An aspartate, lying on a strand beside an arginine and close to an isoleucine and a proline, gave one face of the target a mixed charged and nonpolar character. The target was a phosphatidylserine/phosphatidylglycerophosphate/cardiolipin synthase, or possibly one domain of it, with the sequence: MTTFAIDGVRINPATDRVTHVRWAPVDLRTHEWLSPTAIVEVAEVVRAIHAGDVGWSLFTLGGARFLGPKIKIVTHTNGPDGIDTEDPDGSVEKSMDDLPQV

The binder was a 121-residue nanobody that began as: QVQLVESGGGSVQAGGSLRLSCAASGYPISRLRMAWFRQAPGKGDERVAVILTKQGLINYADSVKGRFTISQDNAKNTVYLQMNSLKPEDTALYYCASAPRLLDRGSYDNWGQGTQVTVSS

Here is the predicted structure of the unmutated complex.
């Protein structure tokens, strides 16, 4: 089981879907990358979560890095599964589409 | 709760232009995905333009590309659709929609009532 973070997204405006992310394994205590980041297709993230890995959004505010909501899988009515950020009670203001574009 | 009110519809001769407005209240459009849809008689809904305001990305349906332009004015909390080189096929009820999140193409939380556009040949 690996813990990873996503700090950037690529969105296709024709579909309103995230197609790629910037990610790497992360230390949850320090918020430091454990390896260099890479840009990958969303399908790779979906596979990682299905394999038991746990993902988090990672934001930069005032030069400091903060973990945001966890990453969840979204089932689409048309096309392959995607991802989004969890918002279990509707109170979280930061979501996947607040991440920088890559 | 976001409320959306369209204006600017009307009748125009083919080749003419119209500018539609979608005034939003209750939430800043700078944080929303905003789209224009149209419903023509006997057809399903078509998303003609979208602006992903947070990301600064825009997309058009192929049927209107090069003729229609979506834009926004954050100070007025309003999204526009400039429609040029209008054709009779553009006759439809035009309405705007908004969503705070990117989930699914059909996942808009708020919808306007629409404004009628009629293009005479």
């Amino acid at each position: 089981m690996t813990t990873f973070a996503i700090d950037g997204v690529r969105i296709n405006p024709a579909t309103d879907r995230v197609t790629h992310v910037r990610w790497a394994p992360v230390d949850l205590r320090t918020h430091e990358w454990l390896s260099p980041t890479a840009i990958v297709e969303v399908a790779e993230v979906v596979r990682a979560i299905h394999a038991g890995d746990v993902g988090w959004s990672l934001f930069t505010l005032g030069g400091a890095r903060f973990l945001g909501p966890k990453i969840k899988i979204v089932t689409h009515t048309n096309g392959p599964d995607g991802i989004d950020t969890e918002d279990p009670d509707g109170s979280v203001e930061k979501s996947m589409d607040d991440l920088p574009q890559v | 709760q976001v409320q959306l009110v369209e204006s600017g519809g009307g009748s125009v001769q083919a080749g003419g232009s119209l500018r539609l407005s979608c005034a939003a209240s209750g939430y800043p459009i700078s944080r929303l995905r905003m789209a224009w849809f149209r419903q023509a008689p006997g057809k399903g809904d078509e998303r003609v333009a979208v602006i992903l305001t947070k990301q600064g990305l825009i997309n058009y349906a192929d049927s209107v590309k090069g003729r229609f332009t979506i834009s926004q004015d954050n100070a007025k909390n309003t999204v526009y659709l400039q429609m040029n080189s209008l054709k009779p096929e553009d006759t439809a009820l035009y309405y705007c929609a908004s969503a705070p999140r990117l989930l699914d193409r059909g996942s808009y939380d708020n919808w306007g009532q629409g404004t009628q556009v009629t293009v005479s040949s």

All structures and effects on binding were predicted computationally, and none was measured. Residues were numbered sequentially along each chain, without an antibody numbering scheme. Each variant was made from, and compared with, the best design so far, termed the reference. This was initially the starting nanobody, which could not be placed on the target with confidence.

R33P, in CDR1, was expected to weaken the complex. Proline removed a positive charge and constrained the loop backbone, but neither design had a reliable binding mode, so no particular contact could be blamed.

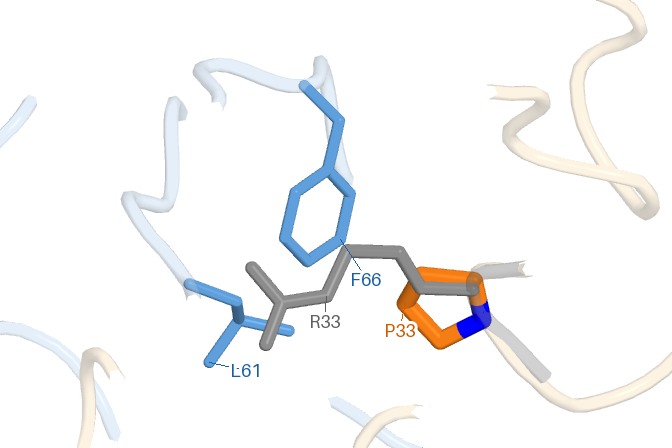
R33P near target Leu61 and Phe66, with the old binder laid onto the new pose, the old side chain in gray, the new one in orange and target residues in blue. These views use one predicted model apiece and draw its polar contacts as dashes; only those that persist from model to model count as bonds in the text.

In our computational screen, K54R in CDR2 was predicted to weaken binding. Arginine kept the charge while spreading it over a larger, flatter group. Placement remained uncertain, leaving the cost of this conservative change unexplained.

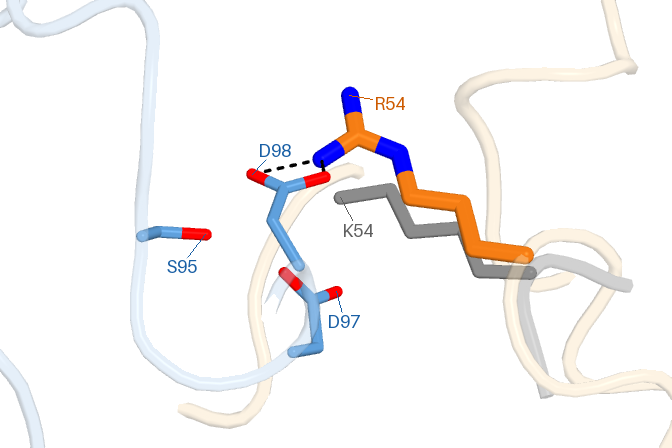
K54R with target Ser95, Asp97 and Asp98.

For Y108L, in CDR3, the predicted consequence was a loss in complex formation. An aromatic ring and its hydroxyl gave way to a smaller aliphatic side chain, with no dependable contacts to interpret before or after.

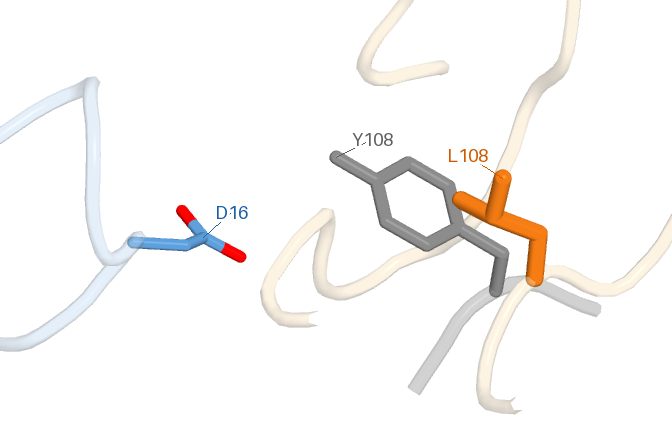
Y108L beside target Asp16.

When K54M, L57M and I58L were introduced together in CDR2, the modelled complex was weaker. They removed a charge and reshaped two hydrophobic side chains. The binding mode was still unresolved, and their separate effects were unknown.

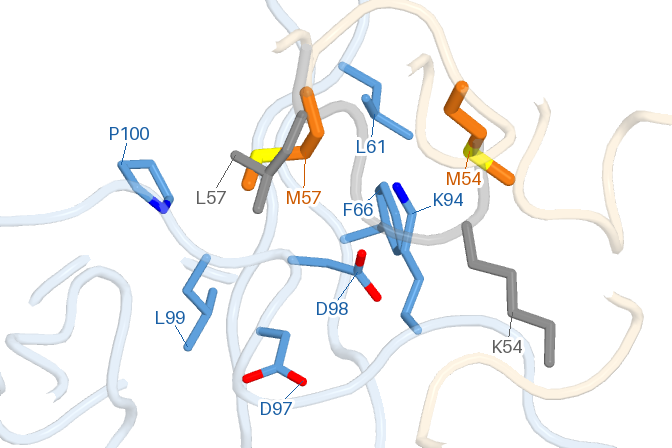
L57M and K54M, overlaid in the new pose, with target Leu61, Phe66, Lys94 and Asp97 to Pro100.

Weaker binding was computed for the combination of L52R, K54N and P100Y. These changes moved a positive charge within CDR2 and replaced a rigid CDR3 proline with tyrosine, without settling the nanobody on the target.

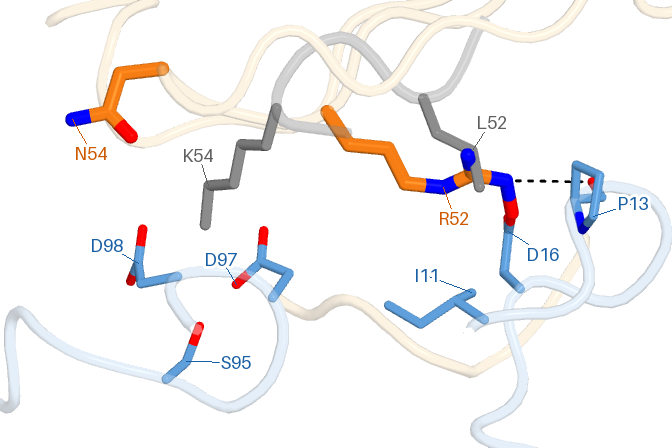
L52R and K54N with target Ile11, Pro13, Asp16, Ser95, Asp97 and Asp98.

L52D alone was expected to weaken the complex. It put a short, negatively charged side chain in place of the CDR2 leucine, and again no trustworthy interface emerged.

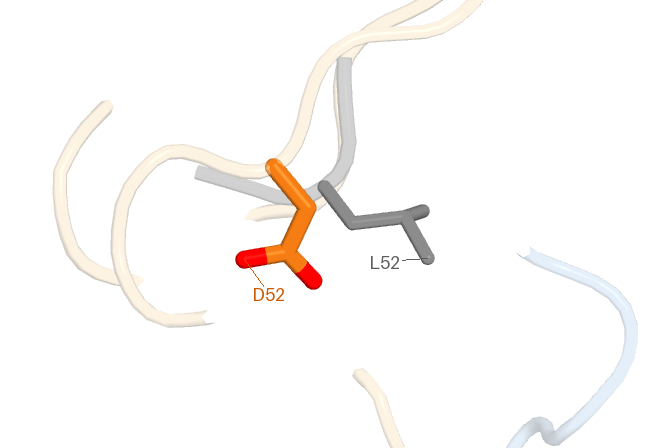
L52D, with the old binder laid onto the new pose.

The screen predicted that L52K would also weaken binding. Neither charge had improved on leucine, which suggested a preference for a nonpolar residue at binder position 52, although the structures were too uncertain to show why. The starting design remained the reference.

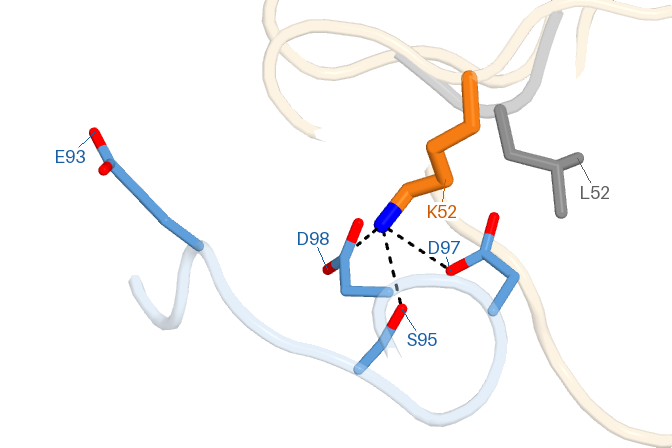
L52K, overlaid in the new pose, with target Glu93, Ser95, Asp97 and Asp98.

The joint consequence of L52F, Q55N and R105G was a predicted gain in complex formation, and this variant became the reference. The nanobody now took up a well-defined position. In CDR2, Phe52 rested against target Ile11, Pro13 and Asp16, and Asn55 lay against target Gln101. In CDR3, Gly105 only grazed target Thr15, Asp16 and Arg17. An aromatic ring plausibly suited the nonpolar isoleucine and proline, while removing a long cationic side chain may have eased the approach to target Arg17. Because the changes arrived together, none could be credited alone.

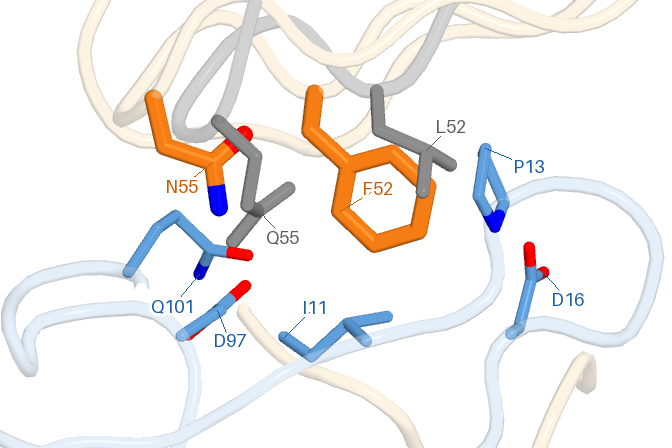
L52F and Q55N with target Ile11, Pro13, Asp16, Asp97 and Gln101.

When L102F was introduced in CDR3, the modelled complex was far tighter, and the change was carried forward. Leu102 had contacted target Ile11 and Asp16. Phe102 kept these partners, reached target Arg17, Val18, Asp84, Met96 and Asp97, and hydrogen-bonded through its backbone to target Ser95. The larger ring probably filled the space among the isoleucine, valine and methionine more completely.

The neighbouring loop residues also engaged. The backbone of binder Asp104 gained a hydrogen bond to target Asp84, and binder Gly105 formed a main-chain hydrogen bond with the backbone of target Asp16, although binder Arg33 lost its contact with that aspartate. A better-seated anchor thus appeared to bring the adjacent backbone into register with the target.

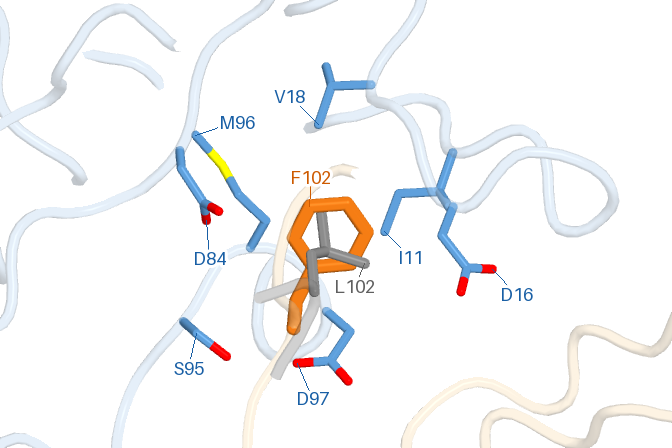
L102F among target Ile11, Asp16, Val18, Asp84, Ser95, Met96 and Asp97.

For N59Y, R101Y and L103P together, the computed binding was far weaker, and the nanobody could no longer be placed reliably. In the reference, CDR2 Asn59 lay against target Pro13 and Ala14. CDR3 Arg101 formed a salt bridge with target Asp87, hydrogen-bonded to target Thr85 and contacted target Ser95, whereas Leu103 only brushed target Asp16 and Asp84. Tyrosine could not have replaced the arginine's charge, and proline may have distorted the loop, but neither explanation was tested separately.

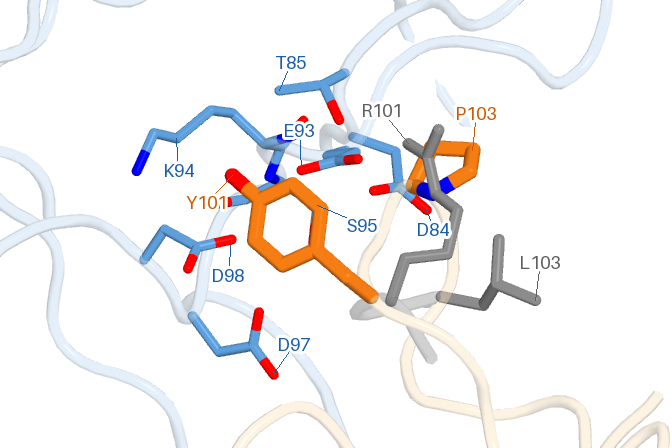
R101Y and L103P, laid onto the reference pose, with target Asp84, Thr85, Glu93 to Ser95, Asp97 and Asp98.

L57F was expected to weaken the complex greatly. Leu57 in CDR2 had shared target Ile11 and Pro13 with binder Phe52, and its replacement left no convincing binding mode. There may have been too little room for another ring on this small patch, however suitable its hydrophobicity.

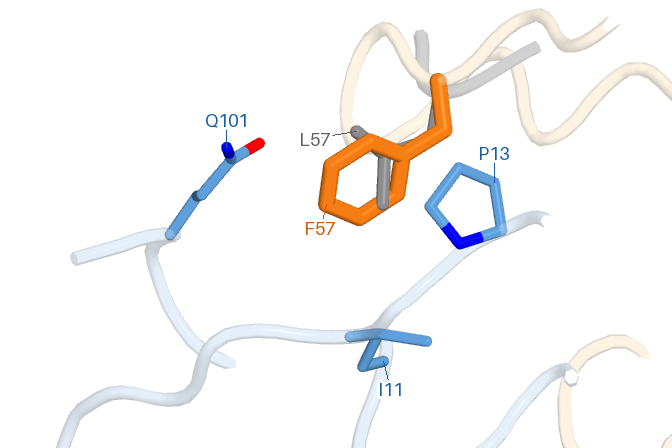
L57F with target Ile11, Pro13 and Gln101.

In the screen, K54H was predicted to weaken binding sharply. Binder Lys54 had formed salt bridges with Asp97 and Asp98, adjacent acids in a helical part of the target. Histidine, shorter and mostly uncharged at neutral pH, presumably could not maintain that pairing, and the nanobody's position became uncertain.

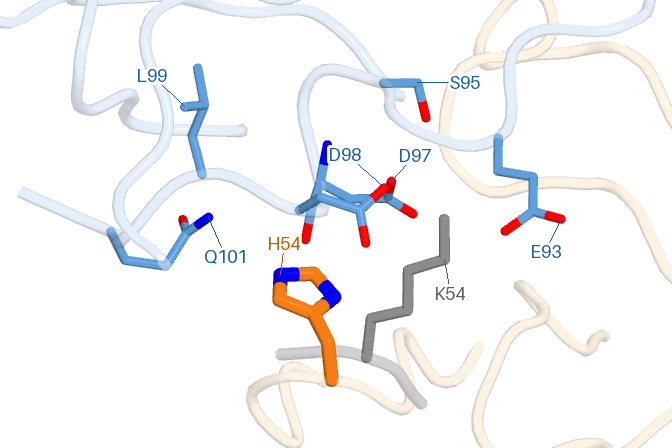
K54H, laid onto the reference pose, with target residues including Ser95, Asp97 and Asp98.

The predicted consequence of L103R was a gain in complex formation, and the variant became the reference. Like the leucine before it, CDR3 Arg103 made only marginal contact with target Asp16 and Asp84. The differences lay next door, where binder Asp104 gained a hydrogen bond to the backbone of target Val18 and lost its packing against target Val74. A positive charge near acidic residues, or a small shift of the loop, may have helped, but the arginine's own contacts did not explain the gain.

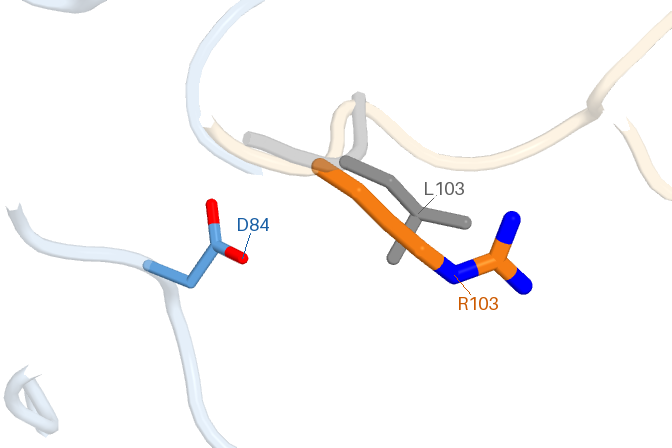
L103R beside target Asp84.

When F102N was introduced, the modelled complex was far weaker and lacked a dependable geometry. In the reference, binder Phe102 was seated against target Ile11, Asp16, Val18, Met96 and Asp97. A small polar amide was unlikely to cover that surface. Together with the earlier advantage over leucine, this pointed to a need for both bulk and hydrophobicity.

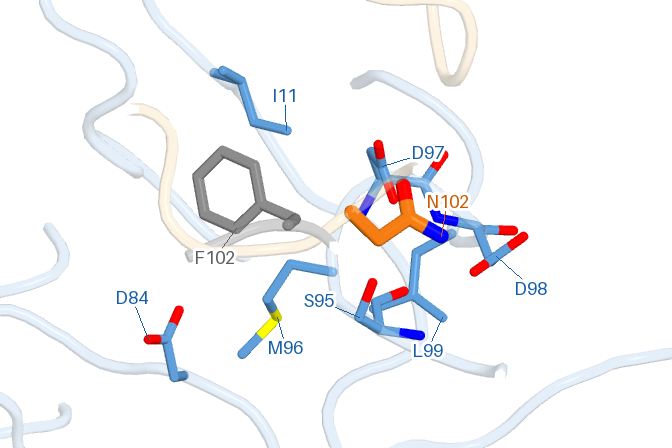
F102N, laid onto the reference pose, with target Ile11, Asp84 and Ser95 to Leu99.

Far weaker binding was computed for G105L. The main-chain hydrogen bond between binder Gly105 and target Asp16 had required a close approach, and no reliable placement survived the change. Leucine may have obstructed that approach or disfavoured a backbone conformation readily adopted by glycine.

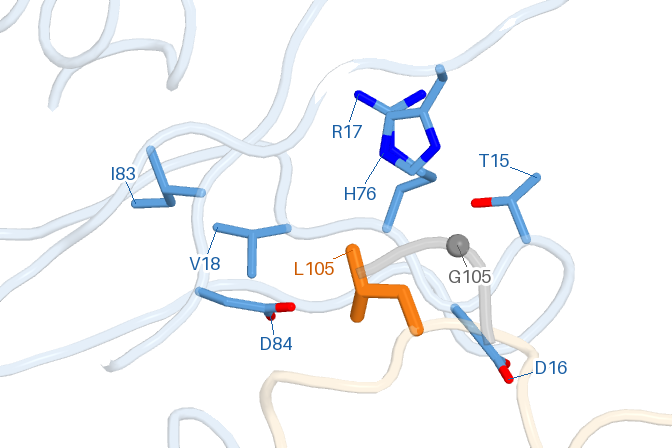
G105L, laid onto the reference pose, with target Thr15 to Val18, His76, Ile83 and Asp84.

L57F, N59I and D104S together were expected to weaken the complex severely, and the binding mode was again undefined. Binder Asp104 had formed a salt bridge with target Arg17 and hydrogen bonds to target His76 and the Val18 backbone, while its own backbone bonded to target Asp84. Serine lacked the charge and reach of aspartate, and the CDR2 changes altered residues facing target Ile11, Pro13 and Ala14. Since L57F alone had already been very damaging, however, the result did not establish the cost of either other change.

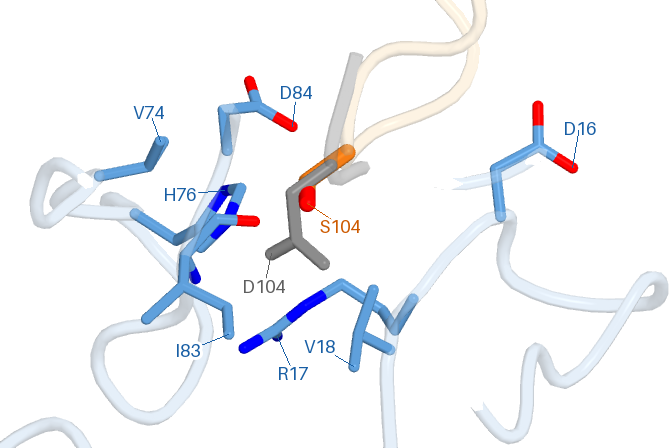
D104S, laid onto the reference pose, with target Asp16 to Val18, Val74, His76, Ile83 and Asp84.

Y108L, screened again in the current reference, was predicted to weaken binding greatly. Binder Tyr108 had scarcely touched target Asp16, so direct contacts did not account for the result or for the loss of a defined position. As the change was unfavourable in both backgrounds, the tyrosine may instead have supported the conformation of CDR3.

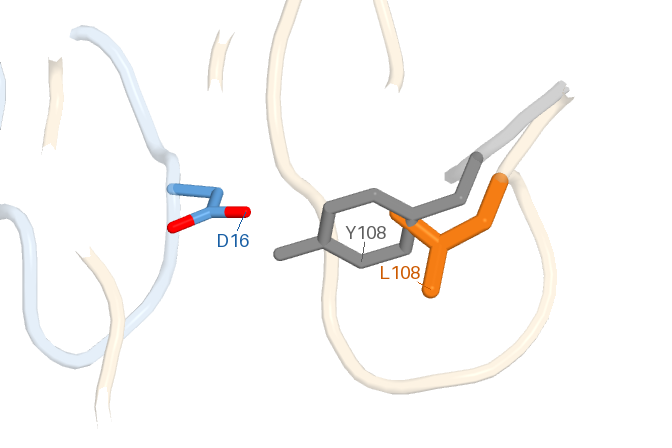
Y108L, laid onto the reference pose, beside target Asp16.

For K54N alone, the predicted consequence was a large loss in complex formation. Here the nanobody remained well placed, and Asn54 still hydrogen-bonded to target Asp97 and Asp98, but the lysine's salt bridges were gone. Elsewhere, binder Phe52 gained contact with target Asp97, and binder Arg101 lost a hydrogen bond to the backbone of target Lys94. Neutral hydrogen bonds appeared to be a poor substitute for charge pairing. Charge was perhaps not the whole requirement, since arginine had also fared worse than lysine, albeit in the poorly defined starting complex.

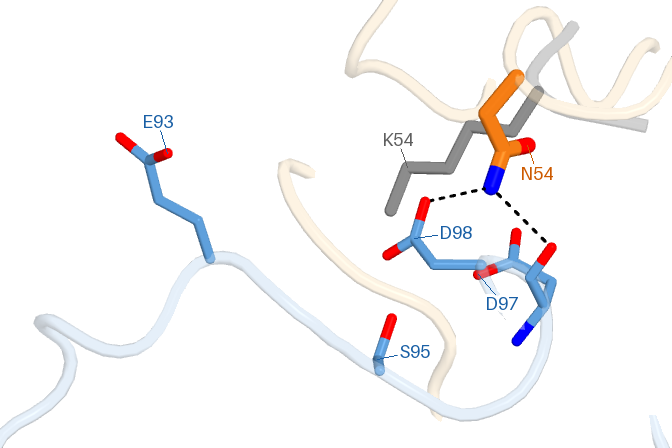
K54N with target Glu93, Ser95, Asp97 and Asp98.

The best design overall carried L52F, Q55N, L102F, L103R and R105G. It had a confidently modelled interface and was predicted to bind far better than the starting nanobody. Its sequence was: QVQLVESGGGSVQAGGSLRLSCAASGYPISRLRMAWFRQAPGKGDERVAVIFTKNGLINYADSVKGRFTISQDNAKNTVYLQMNSLKPEDTALYYCASAPRFRDGGSYDNWGQGTQVTVSS

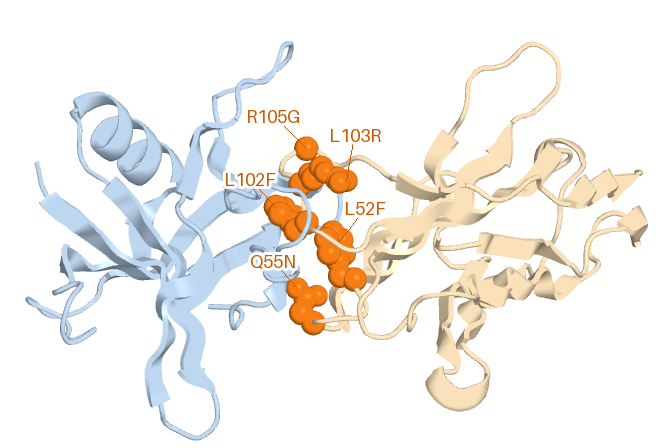
The whole final complex, with the target in pale blue, the binder in pale orange and the side chains that differ from the start as orange spheres.

The predictions favoured a binder anchored through CDR3, with a large aromatic side chain at position 102 against target Ile11, Val18 and Met96. Around that anchor, binder Arg101 paired with target Asp87, binder Asp104 paired with target Arg17, and glycine at position 105 let the backbone meet that of target Asp16. The roles of Arg101 and Asp104 rested mainly on their contacts, as neither was changed alone. Arginine was preferred to leucine at binder position 103, and tyrosine to leucine at 108, despite little direct contact.

In CDR2, the favoured arrangement covered target Ile11 and Pro13 with Phe52 and Leu57, flanked by Asn55 and Asn59, and offered Lys54 to target Asp97 and Asp98. Further salt bridges, untested by any variant, joined CDR1 Arg31 to target Asp98, despite the like charge of nearby target Lys94, and framework Arg47 to target Asp16. The predictions argued against proline at binder position 33, a charge at 52, replacement of the lysine at 54, added bulk at 57 or 105, and a small polar residue at 102. They favoured nonpolar side chains sized to their individual sites, surrounded by charges complementary to a largely acidic surface.